A phenylalanine on a strand near the N-terminus, flanked by proline-containing loops, is the most distinctive residue of this site. The target is an acyltransferase from Roseobacteraceae, possibly a single domain of it, and the binder is a 93-residue minibinder. All structures here are predictions, and every change in binding is judged by computation, with no bench experiment behind it.

Target sequence: MTLGAGSQISPTTSFANPERITAGRGLHLGAESTLWAGPAFGAIHIGNDVLMGPSVLVTAANYRFNDGQPVTSQAMDEADVVIGDDVWLGARALVMPGVTIGDGAIIAAGAVVTKDIPAFAIAAGVPAKVVGERRLESA

Starting binder: DEKRKDYNLFIQLTEEGVIIRAYPKGAGYNEDAEDAIKLVVYESEGGGVKVSVNDDDEVYELTLEELREFLEKKLVPKQAEIIMMFVEQLLNR

The binder's first strand pairs with the target's strand around Phe15, while its second helix rests against target Met1, Phe15, Pro18 and Glu19. Substitutions are always in the binder, and each candidate is built on and compared with the incumbent, the best design so far.

The first candidate is p.Lys25Tyr + p.Ile82Phe. Binder Lys25 sits in a loop near the like-charged target Arg20, and Ile82, on the second helix, packs against target Met1, Pro18 and Glu19. The pair scores far below the incumbent, and no reliable pose emerges. A ring at 82 may be too bulky, but either substitution could be responsible.

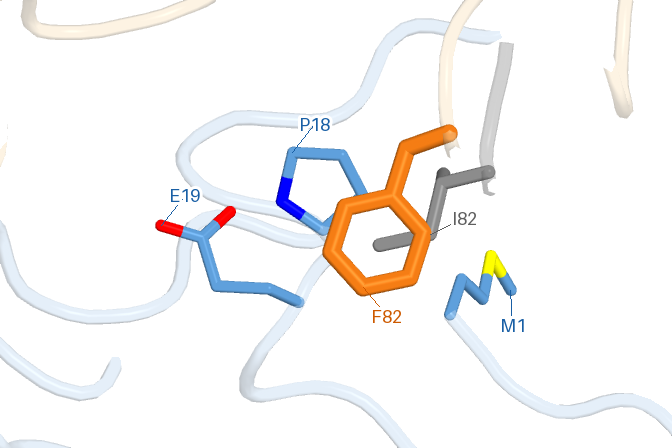
The site of p.Ile82Phe beside target Met1, Pro18 and Glu19, with the old side chain gray, the new one orange and target residues blue. The close-ups each come from a single predicted structure, whose polar contacts are dashed; only those that persist from model to model count as bonds in the text.

Next is p.Leu13Ile, on the first strand, where leucine touches target Pro11 and Phe15 and pairs its backbone with Thr13. The swap is predicted to be harmless, with no gain, and is not kept. Isoleucine loses that packing but bonds through its backbone to target Thr12 as well as Thr13, which may compensate.

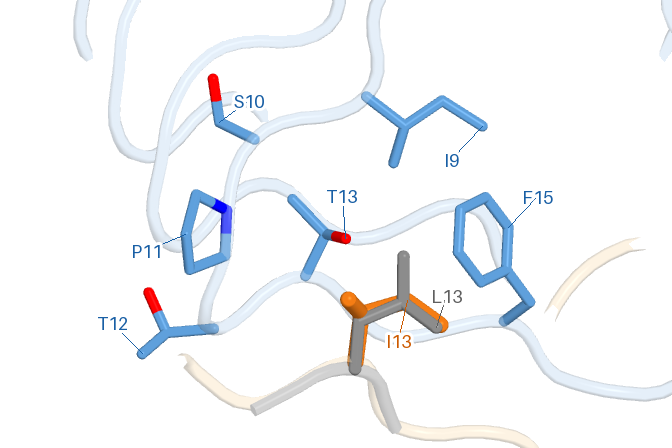
p.Leu13Ile beside target Ile9 through Thr13 and Phe15.

With p.Leu13Arg, the same leucine, lying against target Pro11 and Phe15, gives way to a long cation. Predicted affinity decreases. Arginine keeps the Pro11 contact and Thr13 pairing and hydrogen-bonds to the backbone of target Ile9, but leaves Phe15. Positive charge may suit this largely nonpolar patch poorly.

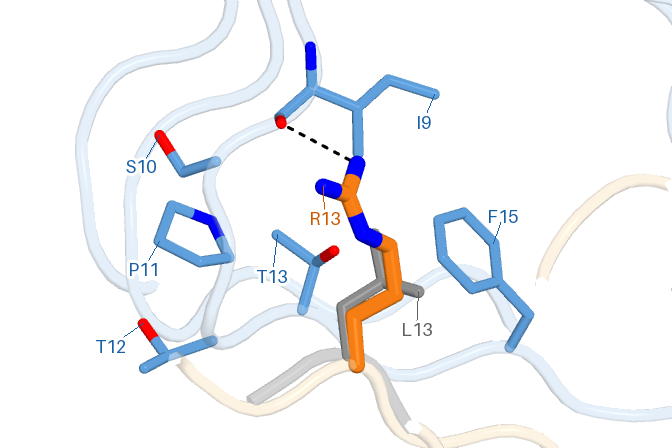
p.Leu13Arg with target Ile9, Pro11, Thr13 and Phe15.

Candidate p.Lys78Phe + p.Gln89Lys alters both ends of the second helix. Lys78 lies against target Glu19, and Gln89 only grazes target Leu3. The combination is predicted to be very harmful, leaving the binder without a dependable placement. Removing a positive charge beside Glu19 is a plausible cause, though Lys89 may contribute.

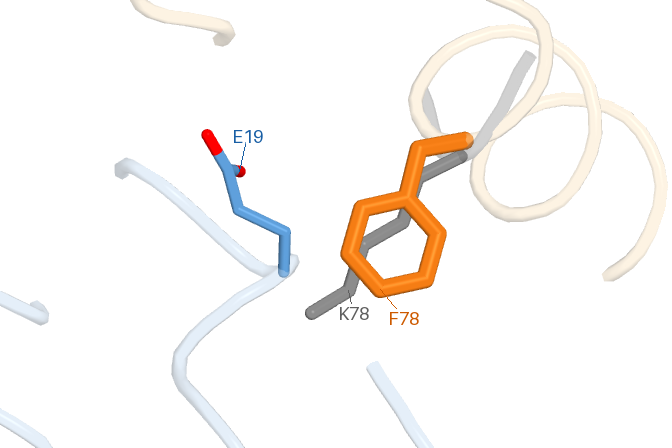
p.Lys78Phe beside target Glu19, laid onto the incumbent's pose.

Now p.Gln89Tyr replaces that glutamine, with its marginal touch on target Leu3, by itself. Predicted affinity increases, and this becomes the incumbent. Tyrosine packs against target Ile9 and hydrogen-bonds to its backbone, while binder Gln12 gains contact with target Thr12. A ring tipped with a hydroxyl seems well suited to a loop offering both nonpolar surface and free backbone groups.

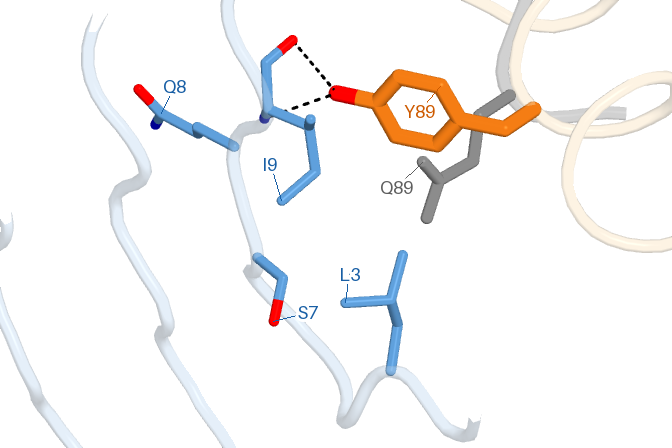
p.Gln89Tyr with target Leu3, Ser7, Gln8 and Ile9.

In p.Gln12Arg + p.Leu13Glu, neighbouring strand positions change. Gln12 rests on target Thr12, and Leu13 now touches target Ile9 while pairing with Thr13. The candidate scores level with the incumbent and is set aside. Arg12 keeps its packing and hydrogen-bonds to target Ser14 and the Thr12 backbone; Glu13 pairs with Thr12 and Thr13 but leaves Ile9. Gains and losses may cancel.

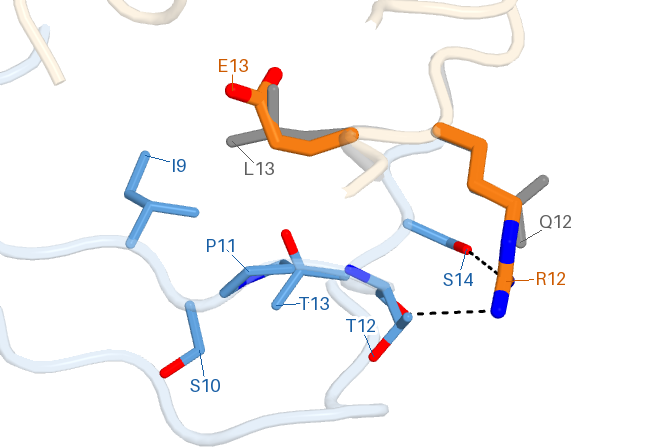
p.Gln12Arg and p.Leu13Glu along target Ile9 through Ser14.

The single substitution p.Gln12His again replaces the glutamine resting on target Thr12. It scores above the incumbent and is carried forward. Histidine trades that packing for a hydrogen bond to target Ser14, plausibly a good match for this hydroxyl-rich face of the strand.

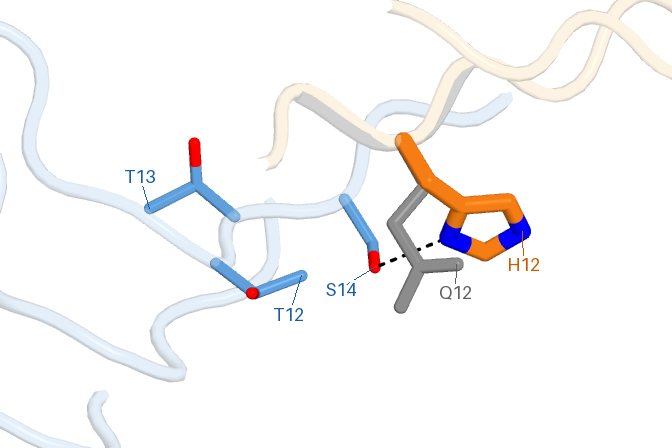
p.Gln12His facing target Thr12, Thr13 and Ser14.

Then comes p.Thr14Arg + p.Ile82Ser. In the incumbent, binder Thr14 just brushes target Pro11 and Thr12, and Ile82 contacts target Pro18 and Glu19. The pair is predicted to be helpful, and both are kept. Arg14 makes a backbone hydrogen bond with Pro11, while Ser82 stays against Pro18 and bonds to the backbones of target Met1 and Glu19. Binder Gln79 gains packing on Glu19, and Met85 and Tyr89 reach target Leu3. A small residue at 82 may let the helix settle closer, although the credit cannot be divided.

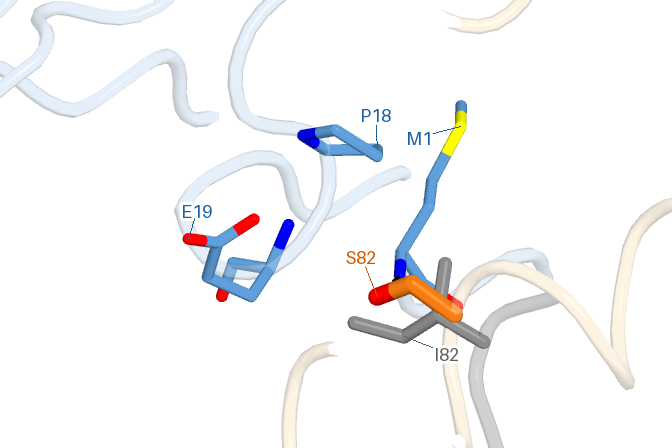
p.Ile82Ser among target Met1, Pro18 and Glu19.

Candidate p.Phe86Leu shrinks a helix residue that contacts target Met1, Phe15 and Pro18. Predicted affinity holds steady, so Phe86 stays. Leucine retains Met1 and Phe15 but misses Pro18. The binder strand also shifts its contacts: Asn8 bonds to target Asn17, Phe10 meets target Trp36, and Leu13 gives up target Ile9 and Thr12 for Phe15. A smaller hydrophobe apparently suffices here.

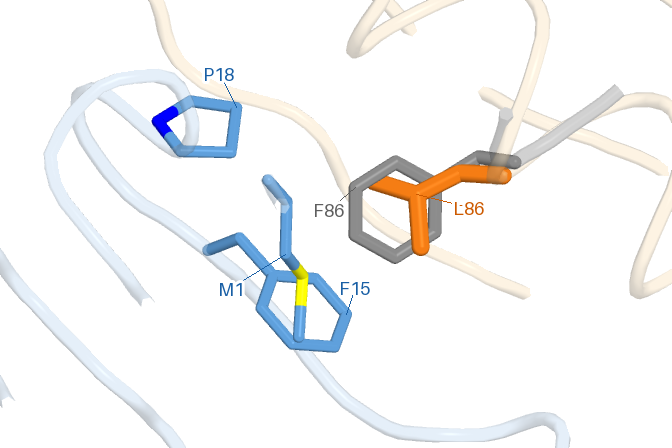
p.Phe86Leu against target Met1, Phe15 and Pro18.

The reversion p.His12Gln removes the histidine bonded to target Ser14. It scores about the same as the incumbent, which stands. Glutamine only skims target Thr13 and Ser14, binder Tyr89 loses target Leu3, and binder Asp6 no longer lies near the like-charged Glu19. The Ser14 bond therefore seems dispensable in this background, despite histidine's earlier gain.

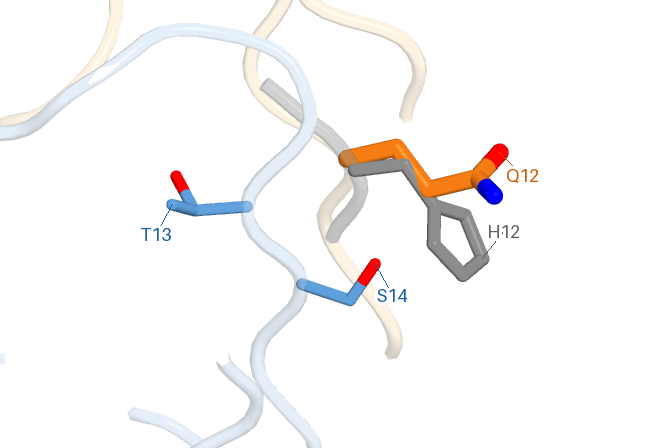
p.His12Gln next to target Thr13 and Ser14.

With p.Ile11Glu, an acid replaces the strand residue that pairs with the backbone of target Phe15 and packs against Pro18. Predicted affinity decreases sharply, and the complex has no trustworthy arrangement. Burying a carboxylate against proline is probably costly.

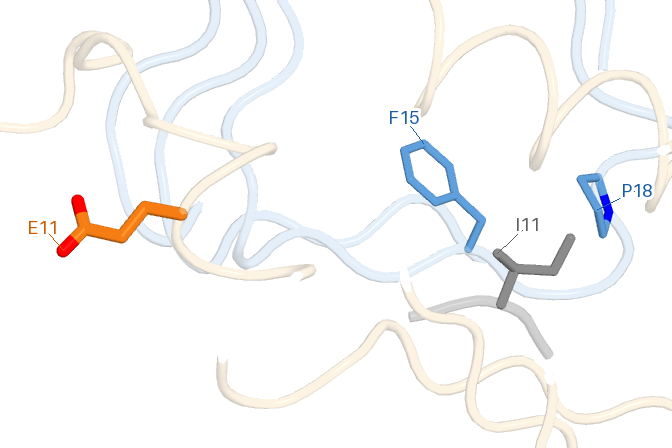
p.Ile11Glu near target Phe15 and Pro18, laid onto the incumbent's pose.

Candidate p.Ile11Gln puts a neutral amide in place of the same isoleucine, beside target Phe15 and Pro18. It scores far below the incumbent, again without a settled pose. Charge alone thus cannot explain the glutamate result; the position likely needs isoleucine's nonpolar surface, its preference for strands, or both.

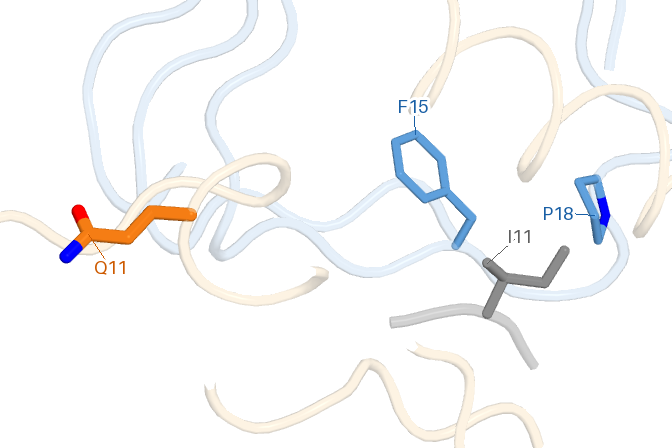
p.Ile11Gln near target Phe15 and Pro18, laid onto the incumbent's pose.

In p.His12Glu + p.Leu75Met, the histidine bonded to target Ser14 changes along with a loop leucine that has no consistent target contact. Predicted affinity increases, and the pair enters the incumbent. Glu12 packs against target Thr12, Met75 also stays off the interface, and binder Leu13 loses its backbone bond to Thr12. These contacts do not explain the gain, and neither substitution is isolated.

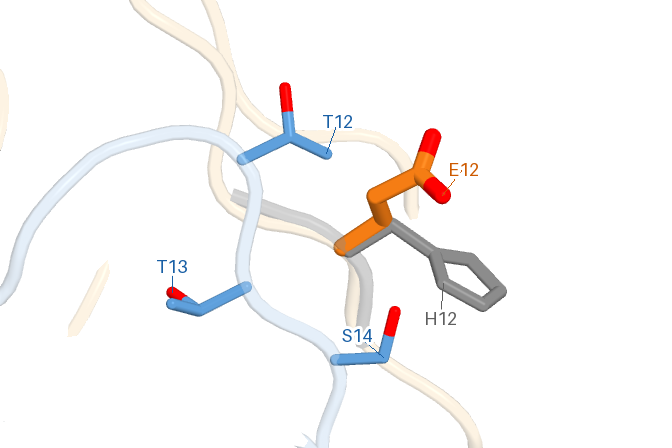
p.His12Glu opposite target Thr12, Thr13 and Ser14.

Next, p.Met85Val shortens a helix side chain touching target Met1 and Leu3. This is predicted to be harmless but no better, and methionine remains. Valine keeps only Leu3, suggesting that the reach to Met1 adds little.

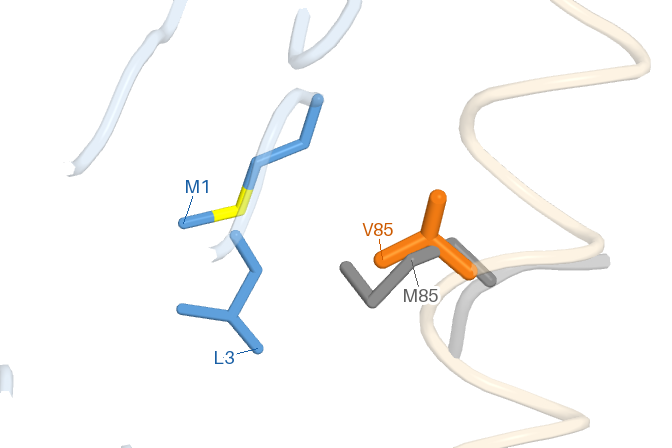
p.Met85Val with target Met1 and Leu3.

Candidate p.Leu13Lys returns to the leucine that contacts target Ile9 and pairs with Thr13. It scores below the incumbent. Lysine bonds to the Ile9 backbone and pairs with target Thr12 and Thr13, and binder Asn8 bonds to target Asn17, but the packing on Ile9 is gone. Since arginine also fares worse while isoleucine and glutamate, the latter alongside Arg12, do not, a long cation looks like the problem.

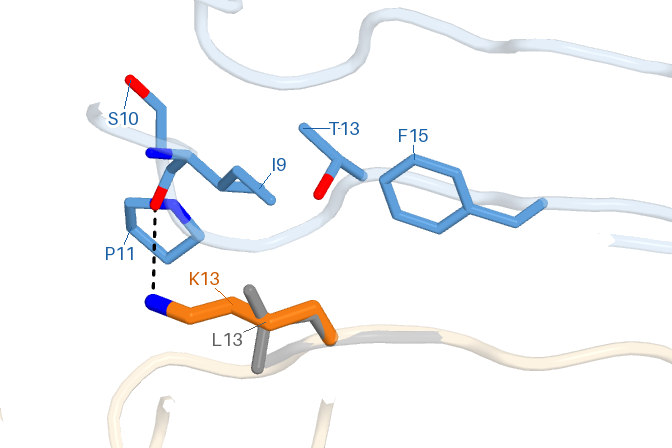
p.Leu13Lys with target Ile9, Pro11, Thr13 and Phe15.

The pair p.Leu13Ile + p.Ser82Met replaces the leucine on target Ile9 and the serine that touches target Pro18 and bonds to the Met1 and Glu19 backbones. Predicted affinity decreases steeply. Ile13 keeps the Thr13 pairing and contacts target Phe15. Met82 packs against Met1, Pro18 and Glu19 without serine's hydrogen bonds, and binder Met85 loses target Leu3. Because Ile13 was neutral in an earlier background, suspicion falls on Met82, whose bulk may prop the helix away.

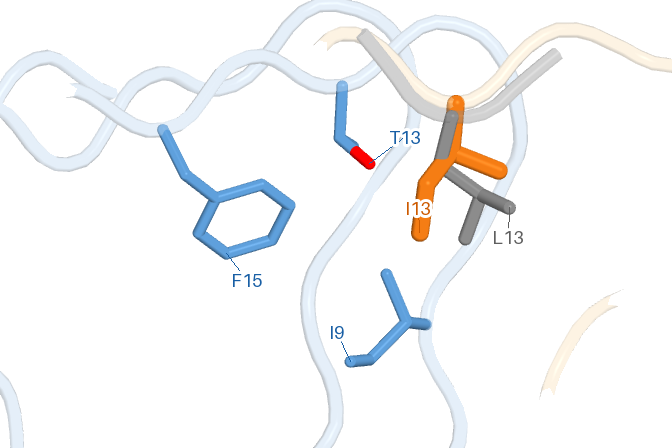
p.Leu13Ile beside target Ile9, Thr13 and Phe15.

With p.Lys5Arg, the change falls on a loop lysine that makes no lasting target contact. Predicted affinity is essentially unchanged, and the substitution is dropped. Arginine keeps the charge and likewise finds no partner.

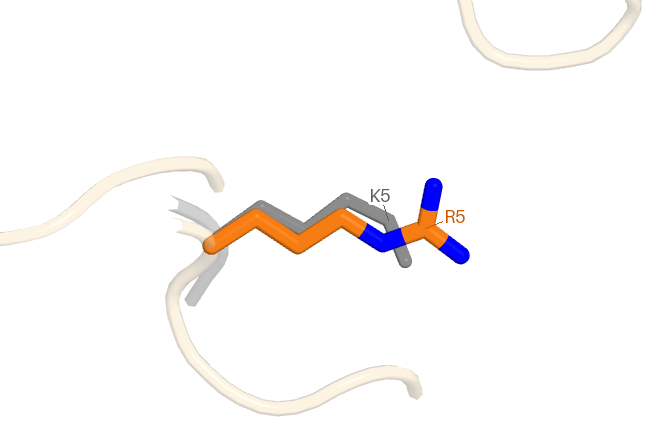
p.Lys5Arg, with no target residue close enough to draw.

Candidate p.Gly17Ser adds a side chain on the binder's second strand, where glycine has no regular contact with the target. It scores on a par with the incumbent and is not adopted. Serine also stays clear of the interface, which probably explains the indifference.

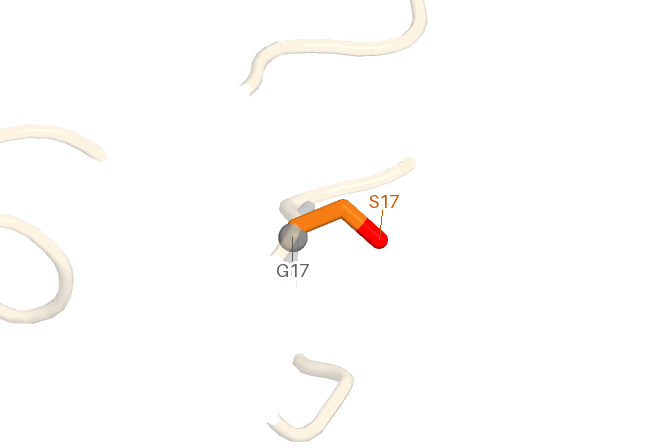
p.Gly17Ser, with no target residue within drawing range.

The best design overall carries p.Gln12Glu + p.Thr14Arg + p.Leu75Met + p.Ile82Ser + p.Gln89Tyr. It scores far above the starting binder, and its interface is predicted with confidence.

Final binder: DEKRKDYNLFIELREEGVIIRAYPKGAGYNEDAEDAIKLVVYESEGGGVKVSVNDDDEVYELTLEELREFLEKKMVPKQAESIMMFVEYLLNR

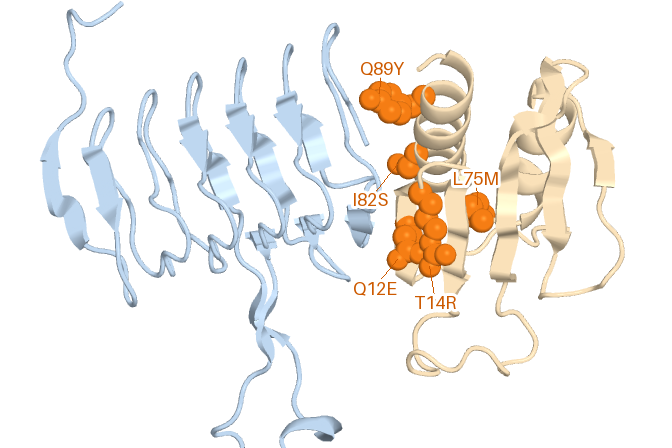
The final complex, with the target pale blue, the binder pale orange and side chains that differ from the start as orange spheres.

For this target, the predictions favor a paired strand backed by a closely seated helix. Binder positions 9, 11 and 13 supply backbone bonds to target Asn17, Phe15 and Thr13, with Leu9 and Ile11 covering Pro18 and Phe10 resting on target Ala16. Position 11 is the most sensitive of the strand positions tested: the predictions favor isoleucine and reject glutamate and glutamine. Position 13 does well with leucine and poorly with lysine or arginine, while position 12 accepts several polar side chains.

On the helix, they favor tyrosine at 89 to reach target Ile9, and hydrophobes at 85 and 86, where valine and leucine respectively also serve. Less certainly, since the evidence comes from paired substitutions, they favor a small hydrogen-bonding residue at 82, avoiding methionine and phenylalanine, and keeping Lys78 alongside Gln79 next to target Glu19. The single substitutions tried away from the interface bring no predicted benefit.